Researcher: The target is 3-oxoacyl-[acyl-carrier-protein] reductase, FabG, from Pseudomonadota.

Target sequence: MAGSILITGGAGGIGLACARAFLADGAAVHLVDIDGERLAQARTALDPLGVVSTHRSSLATPLECRAAFASFGRPADVLVHMAGVFEHDPLDADDRQVWERAIGSNLTNAYEMAIAFRAQHDAATVGRIVLCSSRAFQRGAPGRAAYTAAKGGIVGLMRTFSREFAPQILVNAIAPGLIDTPMTAALIESAGAQRLSEIPLRRFGKPEDIAGVVRFLCGPDSSYVTGQLITVDGGTLNSS

Starting minibinder: SRRYSSGGSSTENFFYMADTFRRFAEQNPELGIDLSDFDLNLDPDDPDGTFDQLYDRVKKLWQENPEIADAMFDFLEQ

A model of the two together, with the target as the first chain:
């Protein structure tokens, strides 16, 4: 479906692949990221492909989240919310800064972006929200208590919003596995054999593997899919 | 042999790799990675060479430090 797509945290590999897929469909794409230089590079790569705009924001407040939508200059039909951080949590008895950053950057901004999306969504269209969770909450991740709590919370938000925003807005989440990127390639060459053997498809994913699922969740073929967490990891983790 | 060819220029791949590695080191300070040991600045006159040098340097880090390599896998899964 051609439309107006806002992607947060999207100047990286997966976000860029999503943008390319939507631009190929004729959609307008608005990229929101905290890193202005990364946004400029993404825009240079994407401008030849269609209508691209950018907005720099940390999405730290409700006003910033609303401004991100306003800066698009048209109603967004789709929110792809991939902004987040993966910070080590030292479990310090007297310091909660990592906890606060992880909750703010991985959970609170998803809540605020979903509300901001709903407030500006054109009720004449069916809206789509895709949130980004993680497999980490299903089995735990040592050193990542705040992160895994936040990503479990994303599933709770997604399921609740899918009911609250129905029938005008469909809400789903993805949980990506390992994605082959410049950093992953170097890692695979040196240390990847065991990790690779754990993936039934015997390869790491590509950004395009994730983008294909995101595009499906935002298009006409997924009109009866809402409230679902879709793991895209080559079969590594079977979740029920 | 080609080191990475999933699309994008060596300039784009360098910035993505450098940014990803910088974030990893900053978000995991317990690993003790000294960013000054890595050349995270693109030579615009030699983007292929600059990319290959960073690629080889981080590859050496993974090879010499299995614990850091495991942490990077966990970082990239998220």
């Amino acid at each position: 479906m051609a439309g107006s797509i806002l992607i947060t945290g999207g100047a990286g590999g997966i976000g860029l692949a999503c943008a390319r897929a939507f631009l190929a469909d004729g959609a307008a794409v608005h990229l929101v990221d905290i890193d202005g230089e990364r946004l400029a590079q993404a825009r240079t790569a994407l401008d030849p492909l269609g209508v691209v705009s950018t907005h720099r924001s940390s999405l730290a407040t409700p006003l910033e989240c609303r401004a991100a939508f306003a800066s698009f200059g048209r109603p967004a039909d789709v929110l792809v919310h991939m902004a987040g951080v993966f910070e080590h949590d030292p479990l310090d008895a007297d310091d909660r800064q990592v906890w606060e950053r992880a909750i703010g950057s991985n959970l609170t901004n998803a809540y605020e972006m979903a509300i901001a999306f709903r407030a500006q969504h054109d009720a004449a269209t069916v809206g789509r929200i895709v949130l980004c969770s993680s497999r980490a909450f299903q089995r735990g991740a040592p050193g990542r208590a705040a992160y895994t709590a936040a990503k479990g919370g994303i599933v709770g938000l997604m399921r609740t919003f899918s009911r609250e925003f129905a029938p005008q807005i469909l809400v789903n989440a993805i949980a990506p596995g390992l994605i082959d990127t410049p950093m992953t390639a170097a890692l695979i060459e040196s240390a990847g054999a065991q990790r690779l053997s754990e993936i039934p498809l015997r390869r790491f994913g590509k950004p395009e593997d994730i983008a294909g699922v995101v595009r499906f969740l935002c298009g006409p073929d997924s009109s009866y899919v809402t409230g679902q967490l879709i793991t895209v990891d080559g079969g590594t983790l079977n979740s029920s | 042999s080609r080191r990475y060819s999933s699309g994008g220029s060596s300039t784009e791949n360098f910035f993505y790799m450098a940014d990803t590695f910088r974030r990893f080191a900053e978000q995991n300070p317990e690993l003790g990675i000294d960013l000054s040991d890595f050349d995270l600045n693109l030579d615009p006159d030699d983007p292929d060479g600059t990319f290959d040098q960073l690629y080889d340097r981080v590859k050496k880090l993974w090879q010499e430090n299995p614990e850091i390599a495991d942490a990077m896998f966990d970082f990239l899964e998220q």

All structures and binding changes here are computational predictions, not experimental observations.

What do Gln27→Met, Glu30→Tyr and Leu76→Arg do to the binder?

Modeller: This variant is predicted to bind worse, so the starting design remains the parent sequence. Neither has a reliable placement on the target, so contacts cannot explain the difference.

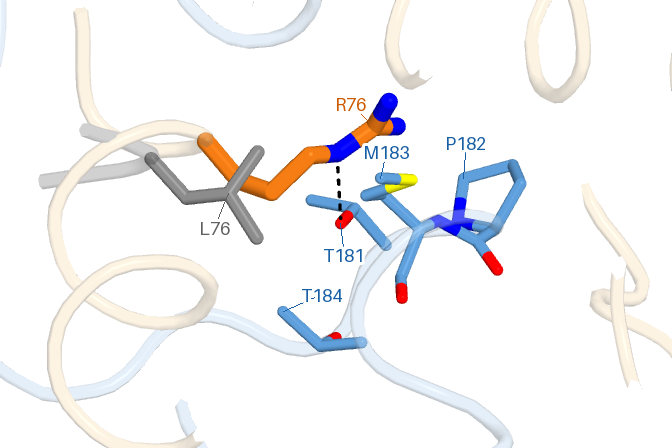
Leu76→Arg near target Met183 and Thr184, with the old binder laid onto the new pose, the old side chain gray, the new one orange and target residues blue. Only one of the repeated predictions is pictured each time, with dashes for its possible hydrogen bonds; only those that persist from model to model count as bonds in the text.

Researcher: What about Phe73→Trp, in helix 3?

Modeller: Predicted binding is far stronger, and this becomes the parent sequence. The binder now takes a defined position, with Trp73 against target Leu178, Thr184, Leu187, Gly192, Arg195 and Phe204, and hydrogen bonded to the backbone of target Ser190. The larger indole ring probably fills this mostly hydrophobic pocket better than a phenyl ring.

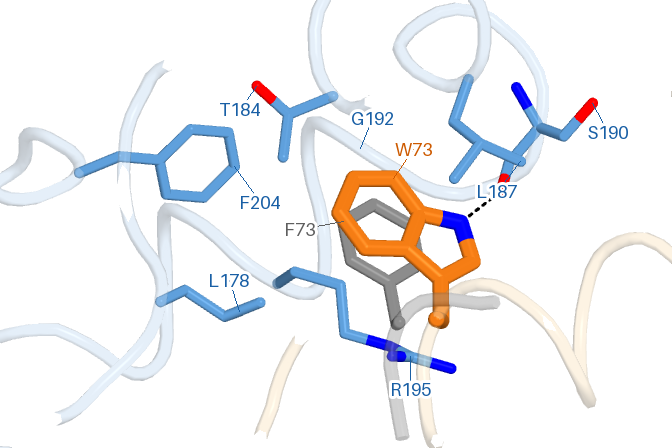
Phe73→Trp among target Leu178, Leu187, Arg195 and Phe204.

Researcher: And Met17→Trp, in helix 1?

Modeller: It is predicted to bind far more weakly and is dropped. Binder Met17 rests on target Pro182 and Met183, whereas the variant cannot be placed with confidence. A bulky, rigid ring may not fit where flexible methionine does.

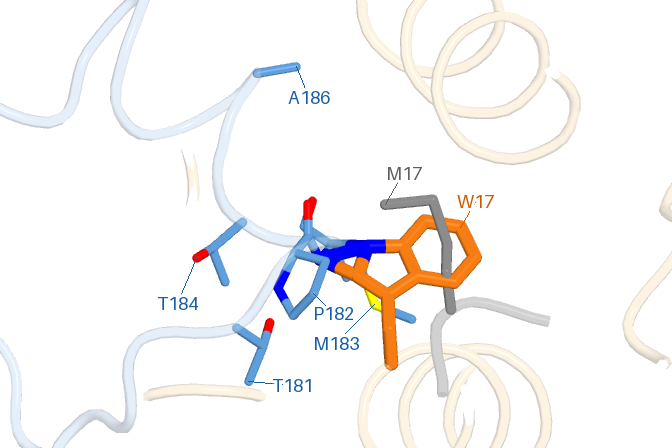
Met17→Trp beside target Pro182 and Met183.

Researcher: How do Asp19→Asn, Asp70→Asn, Leu76→Val and Glu77→Lys fare?

Modeller: Together they are predicted to be very harmful, so the parent sequence stays. The variant's position is uncertain. In the parent, binder Leu76 contacts target Met183 and Thr184, while Asp19 and Glu77 form salt bridges with target Arg38 and Arg195, respectively. Lysine facing that second arginine could be repelled, though no mutation is isolated here.

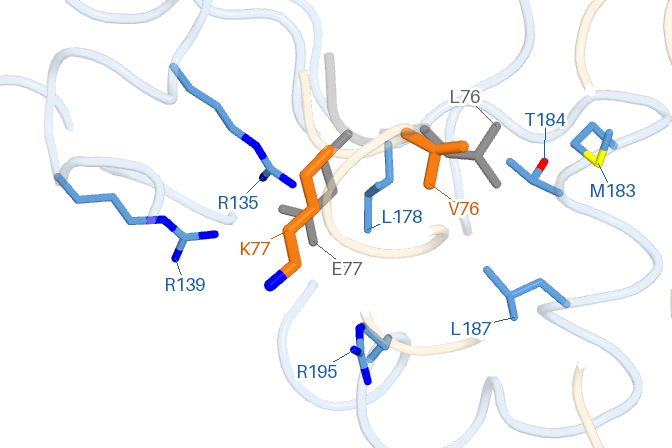
Glu77→Lys and Leu76→Val with target Arg135, Met183, Thr184 and Arg195.

Researcher: What happens with Thr20→Asn, Gln27→Arg and Phe75→Tyr?

Modeller: Predicted binding is much weaker, and none is kept. Binder Thr20 originally touches target Met183, Gln27 lies along target Val85 to His88, and Phe75 meets target Phe86. The more polar replacements may suit these partly hydrophobic surfaces poorly, but there is no dependable structure to show it.

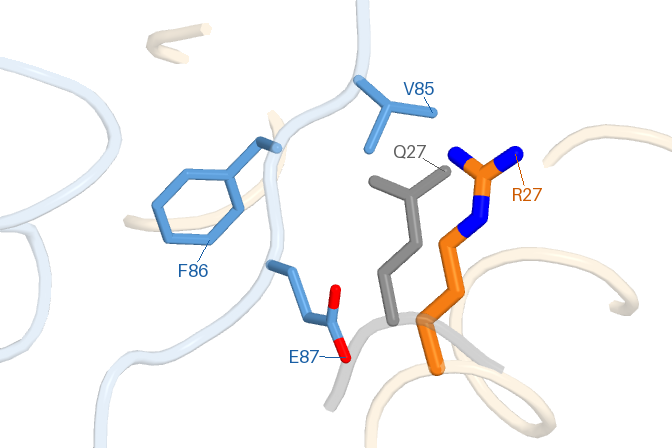
Gln27→Arg near target Val85, Phe86 and Glu87.

Researcher: What does Trp62→Phe do, in helix 2?

Modeller: The variant is predicted to bind more tightly and becomes the parent sequence. Either ring contacts target Met183, Ala186 and Leu187. The smaller one may let the helix settle differently: binder Tyr55 gains hydrogen bonds to target Glu189 and the Ala186 backbone, although Trp73 loses its bond to target Ser190.

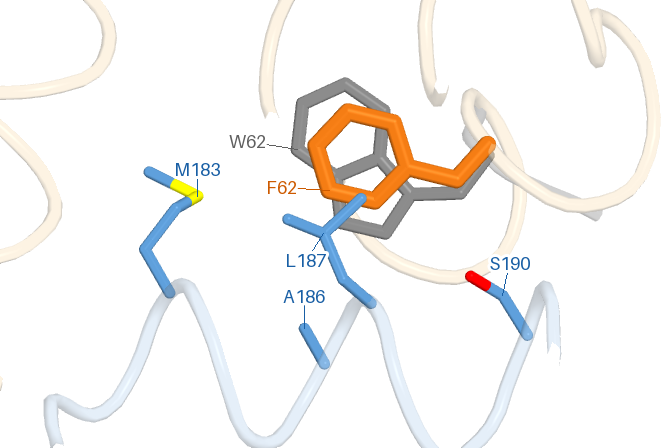
Trp62→Phe against target Met183, Ala186 and Leu187.

Researcher: And Gln27→Lys?

Modeller: Predicted binding is essentially unchanged, so glutamine stays. Lysine still touches target Glu87, but gives up the backbone bonds to target Phe86 and His88 and approaches the like-charged target Arg101. New hydrogen bonds from binder Asp74 and Gln78 may compensate.

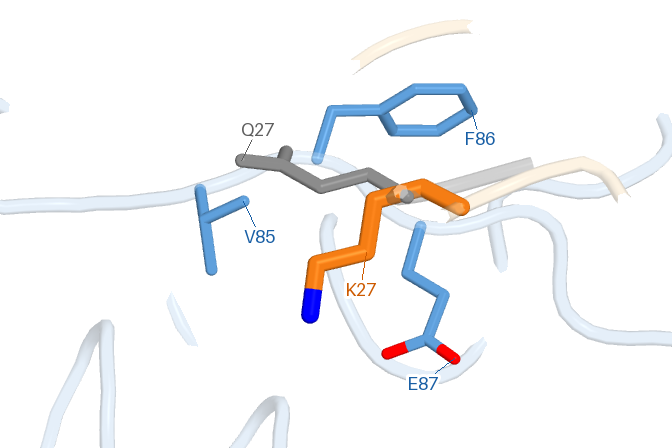
Gln27→Lys beside target Val85, Phe86 and Glu87.

Researcher: What of Asp19→Asn, Asn28→Ser, Glu30→His and Gln63→Lys?

Modeller: The set is predicted to be harmless but no help, and is not adopted. Binder position 19 trades its salt bridge with target Arg38 for a hydrogen bond to target Gln41. Ser28 lacks the old bond to target Arg144, His30 still touches target His88, and Lys63 pairs with target Glu189. Gains and losses seem to cancel.

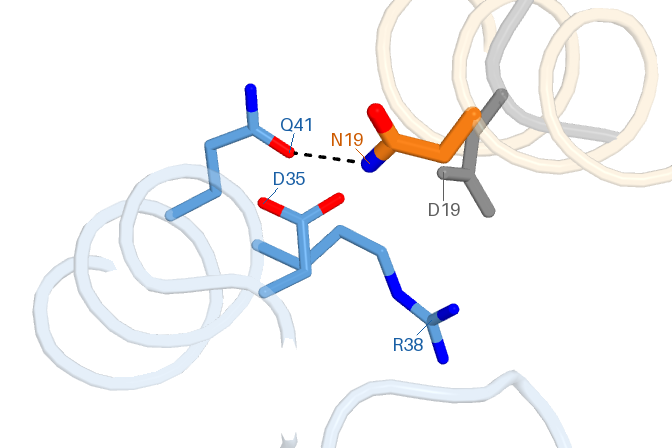
Asp19→Asn with target Asp35, Arg38 and Gln41.

Researcher: How about Glu30→Gln, Val58→Leu, Trp73→Phe and Phe75→Tyr?

Modeller: This variant is predicted to bind far worse and is set aside. Binder positions 30 and 75 keep their contacts, and Leu58 reaches target Met183 more fully. Phe73, however, loses tryptophan's contacts with target Thr184 and Ile188. Given the earlier single mutation at 73, an underfilled pocket is the likeliest cause.

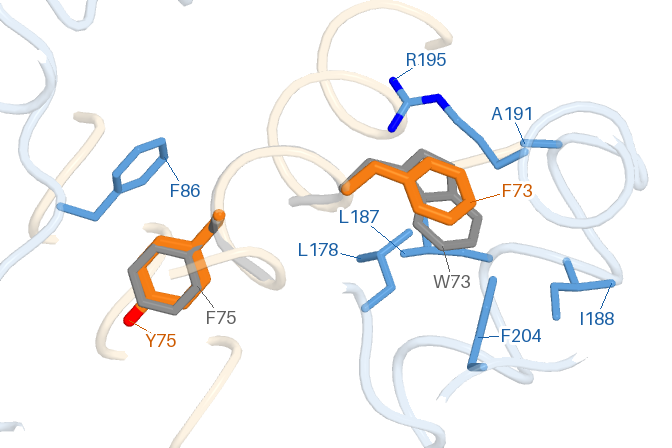
Trp73→Phe and Phe75→Tyr with target Phe86, Leu178, Ile188 and Phe204.

Researcher: And Asn28→Gln, Lys59→Ser, Met72→Asp and Gln78→Val?

Modeller: They are predicted to be very harmful, leaving the parent sequence in place. No clear binding mode remains. In the parent, binder Met72 lies against target Met183 and Leu187, and Gln78 against target Phe86 and Tyr147. Burying aspartate's charge at 72 is plausibly costly, though losing the Lys59 salt bridge to target Glu189, or the other changes, could contribute.

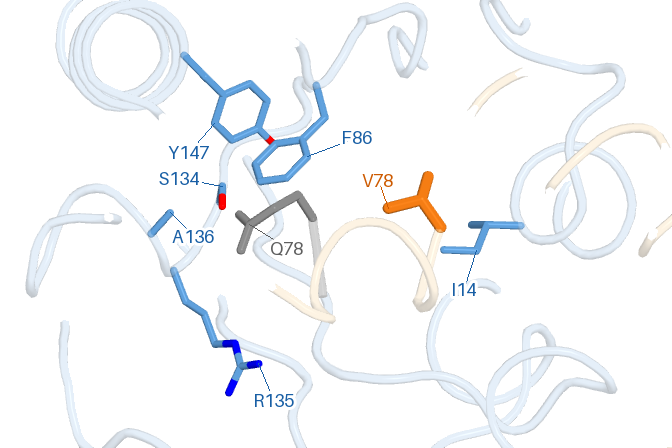
Gln78→Val near target Phe86, Ser134 and Tyr147, with the variant laid onto the earlier design's pose.

Researcher: What comes of Asp19→Asn, Tyr55→Phe and Lys59→Val?

Modeller: Predicted binding is stronger, and all three enter the parent sequence. In helix 2, binder Phe55 loses tyrosine's hydrogen bonds but stays on target Ala185 and Ala186. Val59 gives up the salt bridge with target Glu189 and adds contact with Ala186. Asn19 again bonds to target Gln41 and removes a negative charge near target Asp35. Nonpolar side chains may suit the alanine patch, but the credit belongs to the set.

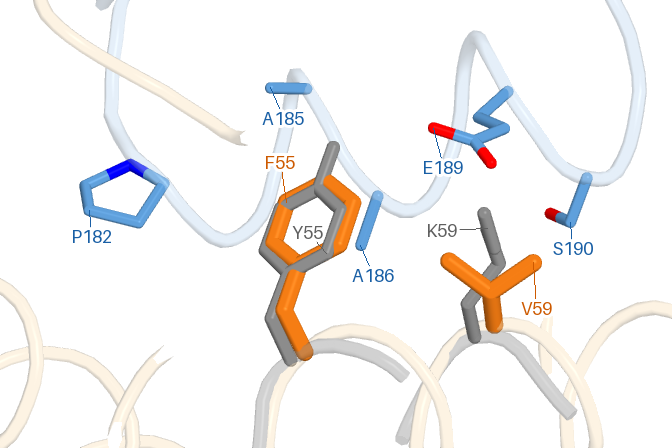
Tyr55→Phe and Lys59→Val over target Ala185, Ala186 and Glu189.

Researcher: What about Phe15→Tyr, Gln27→Phe, Glu30→His and Asn65→Asp?

Modeller: The variant is predicted to bind better and takes over as the parent sequence. Binder Phe27 keeps contact with target Val85, adds Glu87, and exchanges a hydrogen bond to the Phe86 backbone for a backbone-to-backbone bond with His88. Tyr15 and His30 keep their target partners, Gln41 and His88, while Asp65 has no lasting contact. The ring at 27 may cover this target loop better, although it is not tested alone.

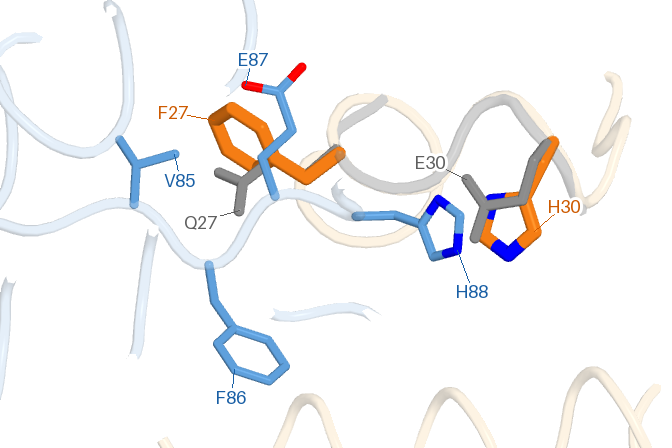
Gln27→Phe and Glu30→His along target Val85, Phe86, Glu87 and His88.

Researcher: And Arg2→Ser, Asp45→Lys and Asp70→Glu?

Modeller: Predicted binding stays about level, so none is carried forward. Binder positions 2 and 45 sit in loops with no persistent target contact. Glu70 forms a salt bridge with target Arg195, which Asp70 only grazes, while binder Gln78 loses a hydrogen bond to target Tyr147.

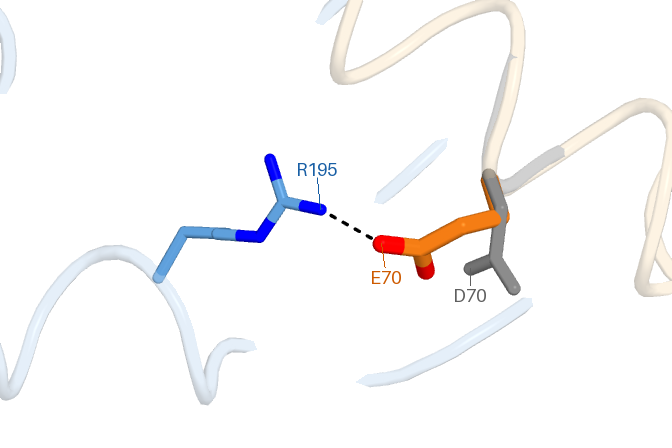
Asp70→Glu beside target Arg195.

Researcher: What does Gln63→Lys do alone?

Modeller: It is predicted to be neutral, and the parent sequence stands. Both side chains rest on target Ser190, and this time lysine forms no salt bridge, so its charge apparently adds little.

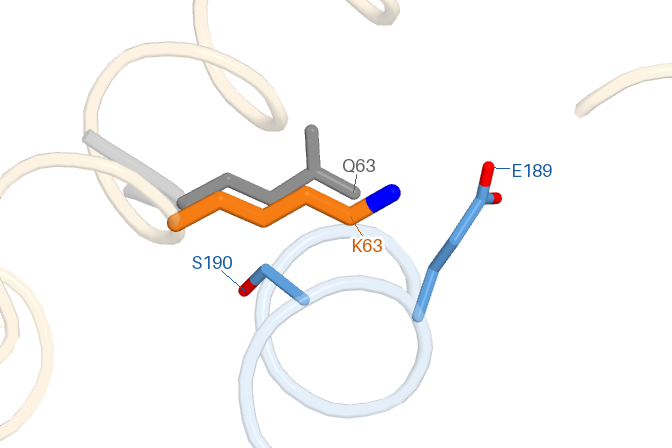
Gln63→Lys near target Glu189 and Ser190.

Researcher: How do Tyr4→Arg, Met17→Glu and Leu76→Val fare?

Modeller: This variant is predicted to bind much more weakly and is discarded. Binder Tyr4 hydrogen bonds to target Asp180 and Thr181 and leans on Pro182 and Ala185; arginine keeps none of this. Glu17 gains a bond to the target Met183 backbone but puts charge on a hydrophobic patch. Val76 reaches the same residues as leucine with less bulk. Any of these could matter.

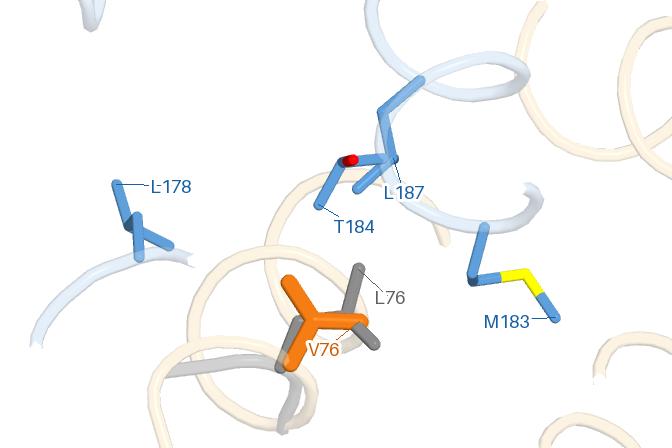
Leu76→Val with target Leu178, Met183, Thr184 and Leu187.

Researcher: And Asp70→Glu by itself?

Modeller: It is predicted to bind about equally well and is not kept. The longer side chain again pairs with target Arg195. Binder Asp74 and Glu77 already engage that arginine, so another acid may be redundant.

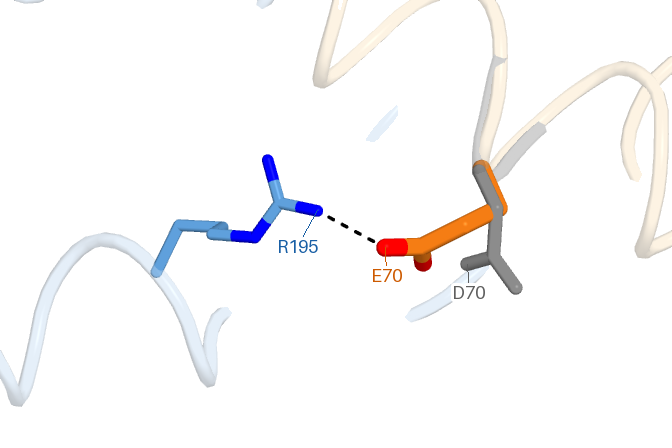
Asp70→Glu and target Arg195.

Researcher: Which design is best overall?

Modeller: The one carrying Phe15→Tyr, Asp19→Asn, Gln27→Phe, Glu30→His, Tyr55→Phe, Lys59→Val, Trp62→Phe, Asn65→Asp and Phe73→Trp. It is predicted to bind far more tightly than the start, with a confidently modelled interface.

Its sequence: SRRYSSGGSSTENFYYMANTFRRFAEFNPHLGIDLSDFDLNLDPDDPDGTFDQLFDRVVKLFQEDPEIADAMWDFLEQ

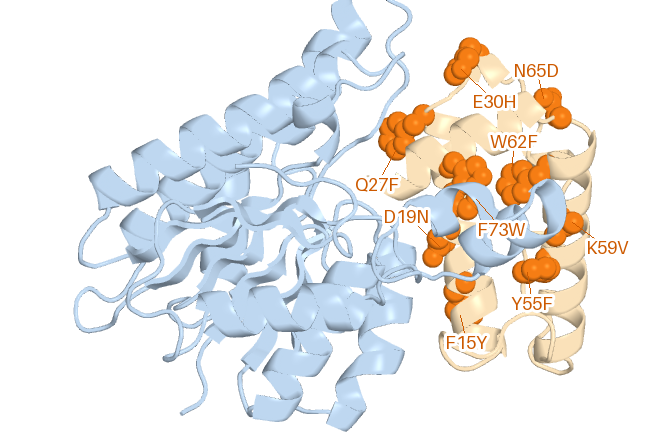
The whole final complex, with the target pale blue, the binder pale orange and side chains that differ from the start as orange spheres.

Researcher: What does this target want from a binder?

Modeller: The predictions favor hydrophobic coverage of the target stretch from Leu178 to Ile188. The clearest preferences are tryptophan at binder position 73, in the pocket by target Leu178, Leu187 and Phe204, and phenylalanine over tryptophan at 62. Binder Met17, Phe21, Met72 and Leu76 surround target Met183, while Phe55 and Val59 cover the nearby alanines.

Around that core, with less direct evidence, they favor binder Tyr4 against target Asp180 to Pro182, neutral Asn19 near target Gln41, and aromatic Phe27 and Phe75 along target Val85 to His88. Acids at binder positions 74 and 77 match target Arg195, and Gln78 hydrogen bonds to target Ser134 and Tyr147.

They argue against tryptophan at binder position 17 or phenylalanine at 73. More tentatively, since these come in combinations, they disfavor acids at 17 or 72, arginine at 4, lysine at 77, tyrosine at 75, and valine or arginine at 76. Extra salt bridges from 63 or 70 bring no predicted gain.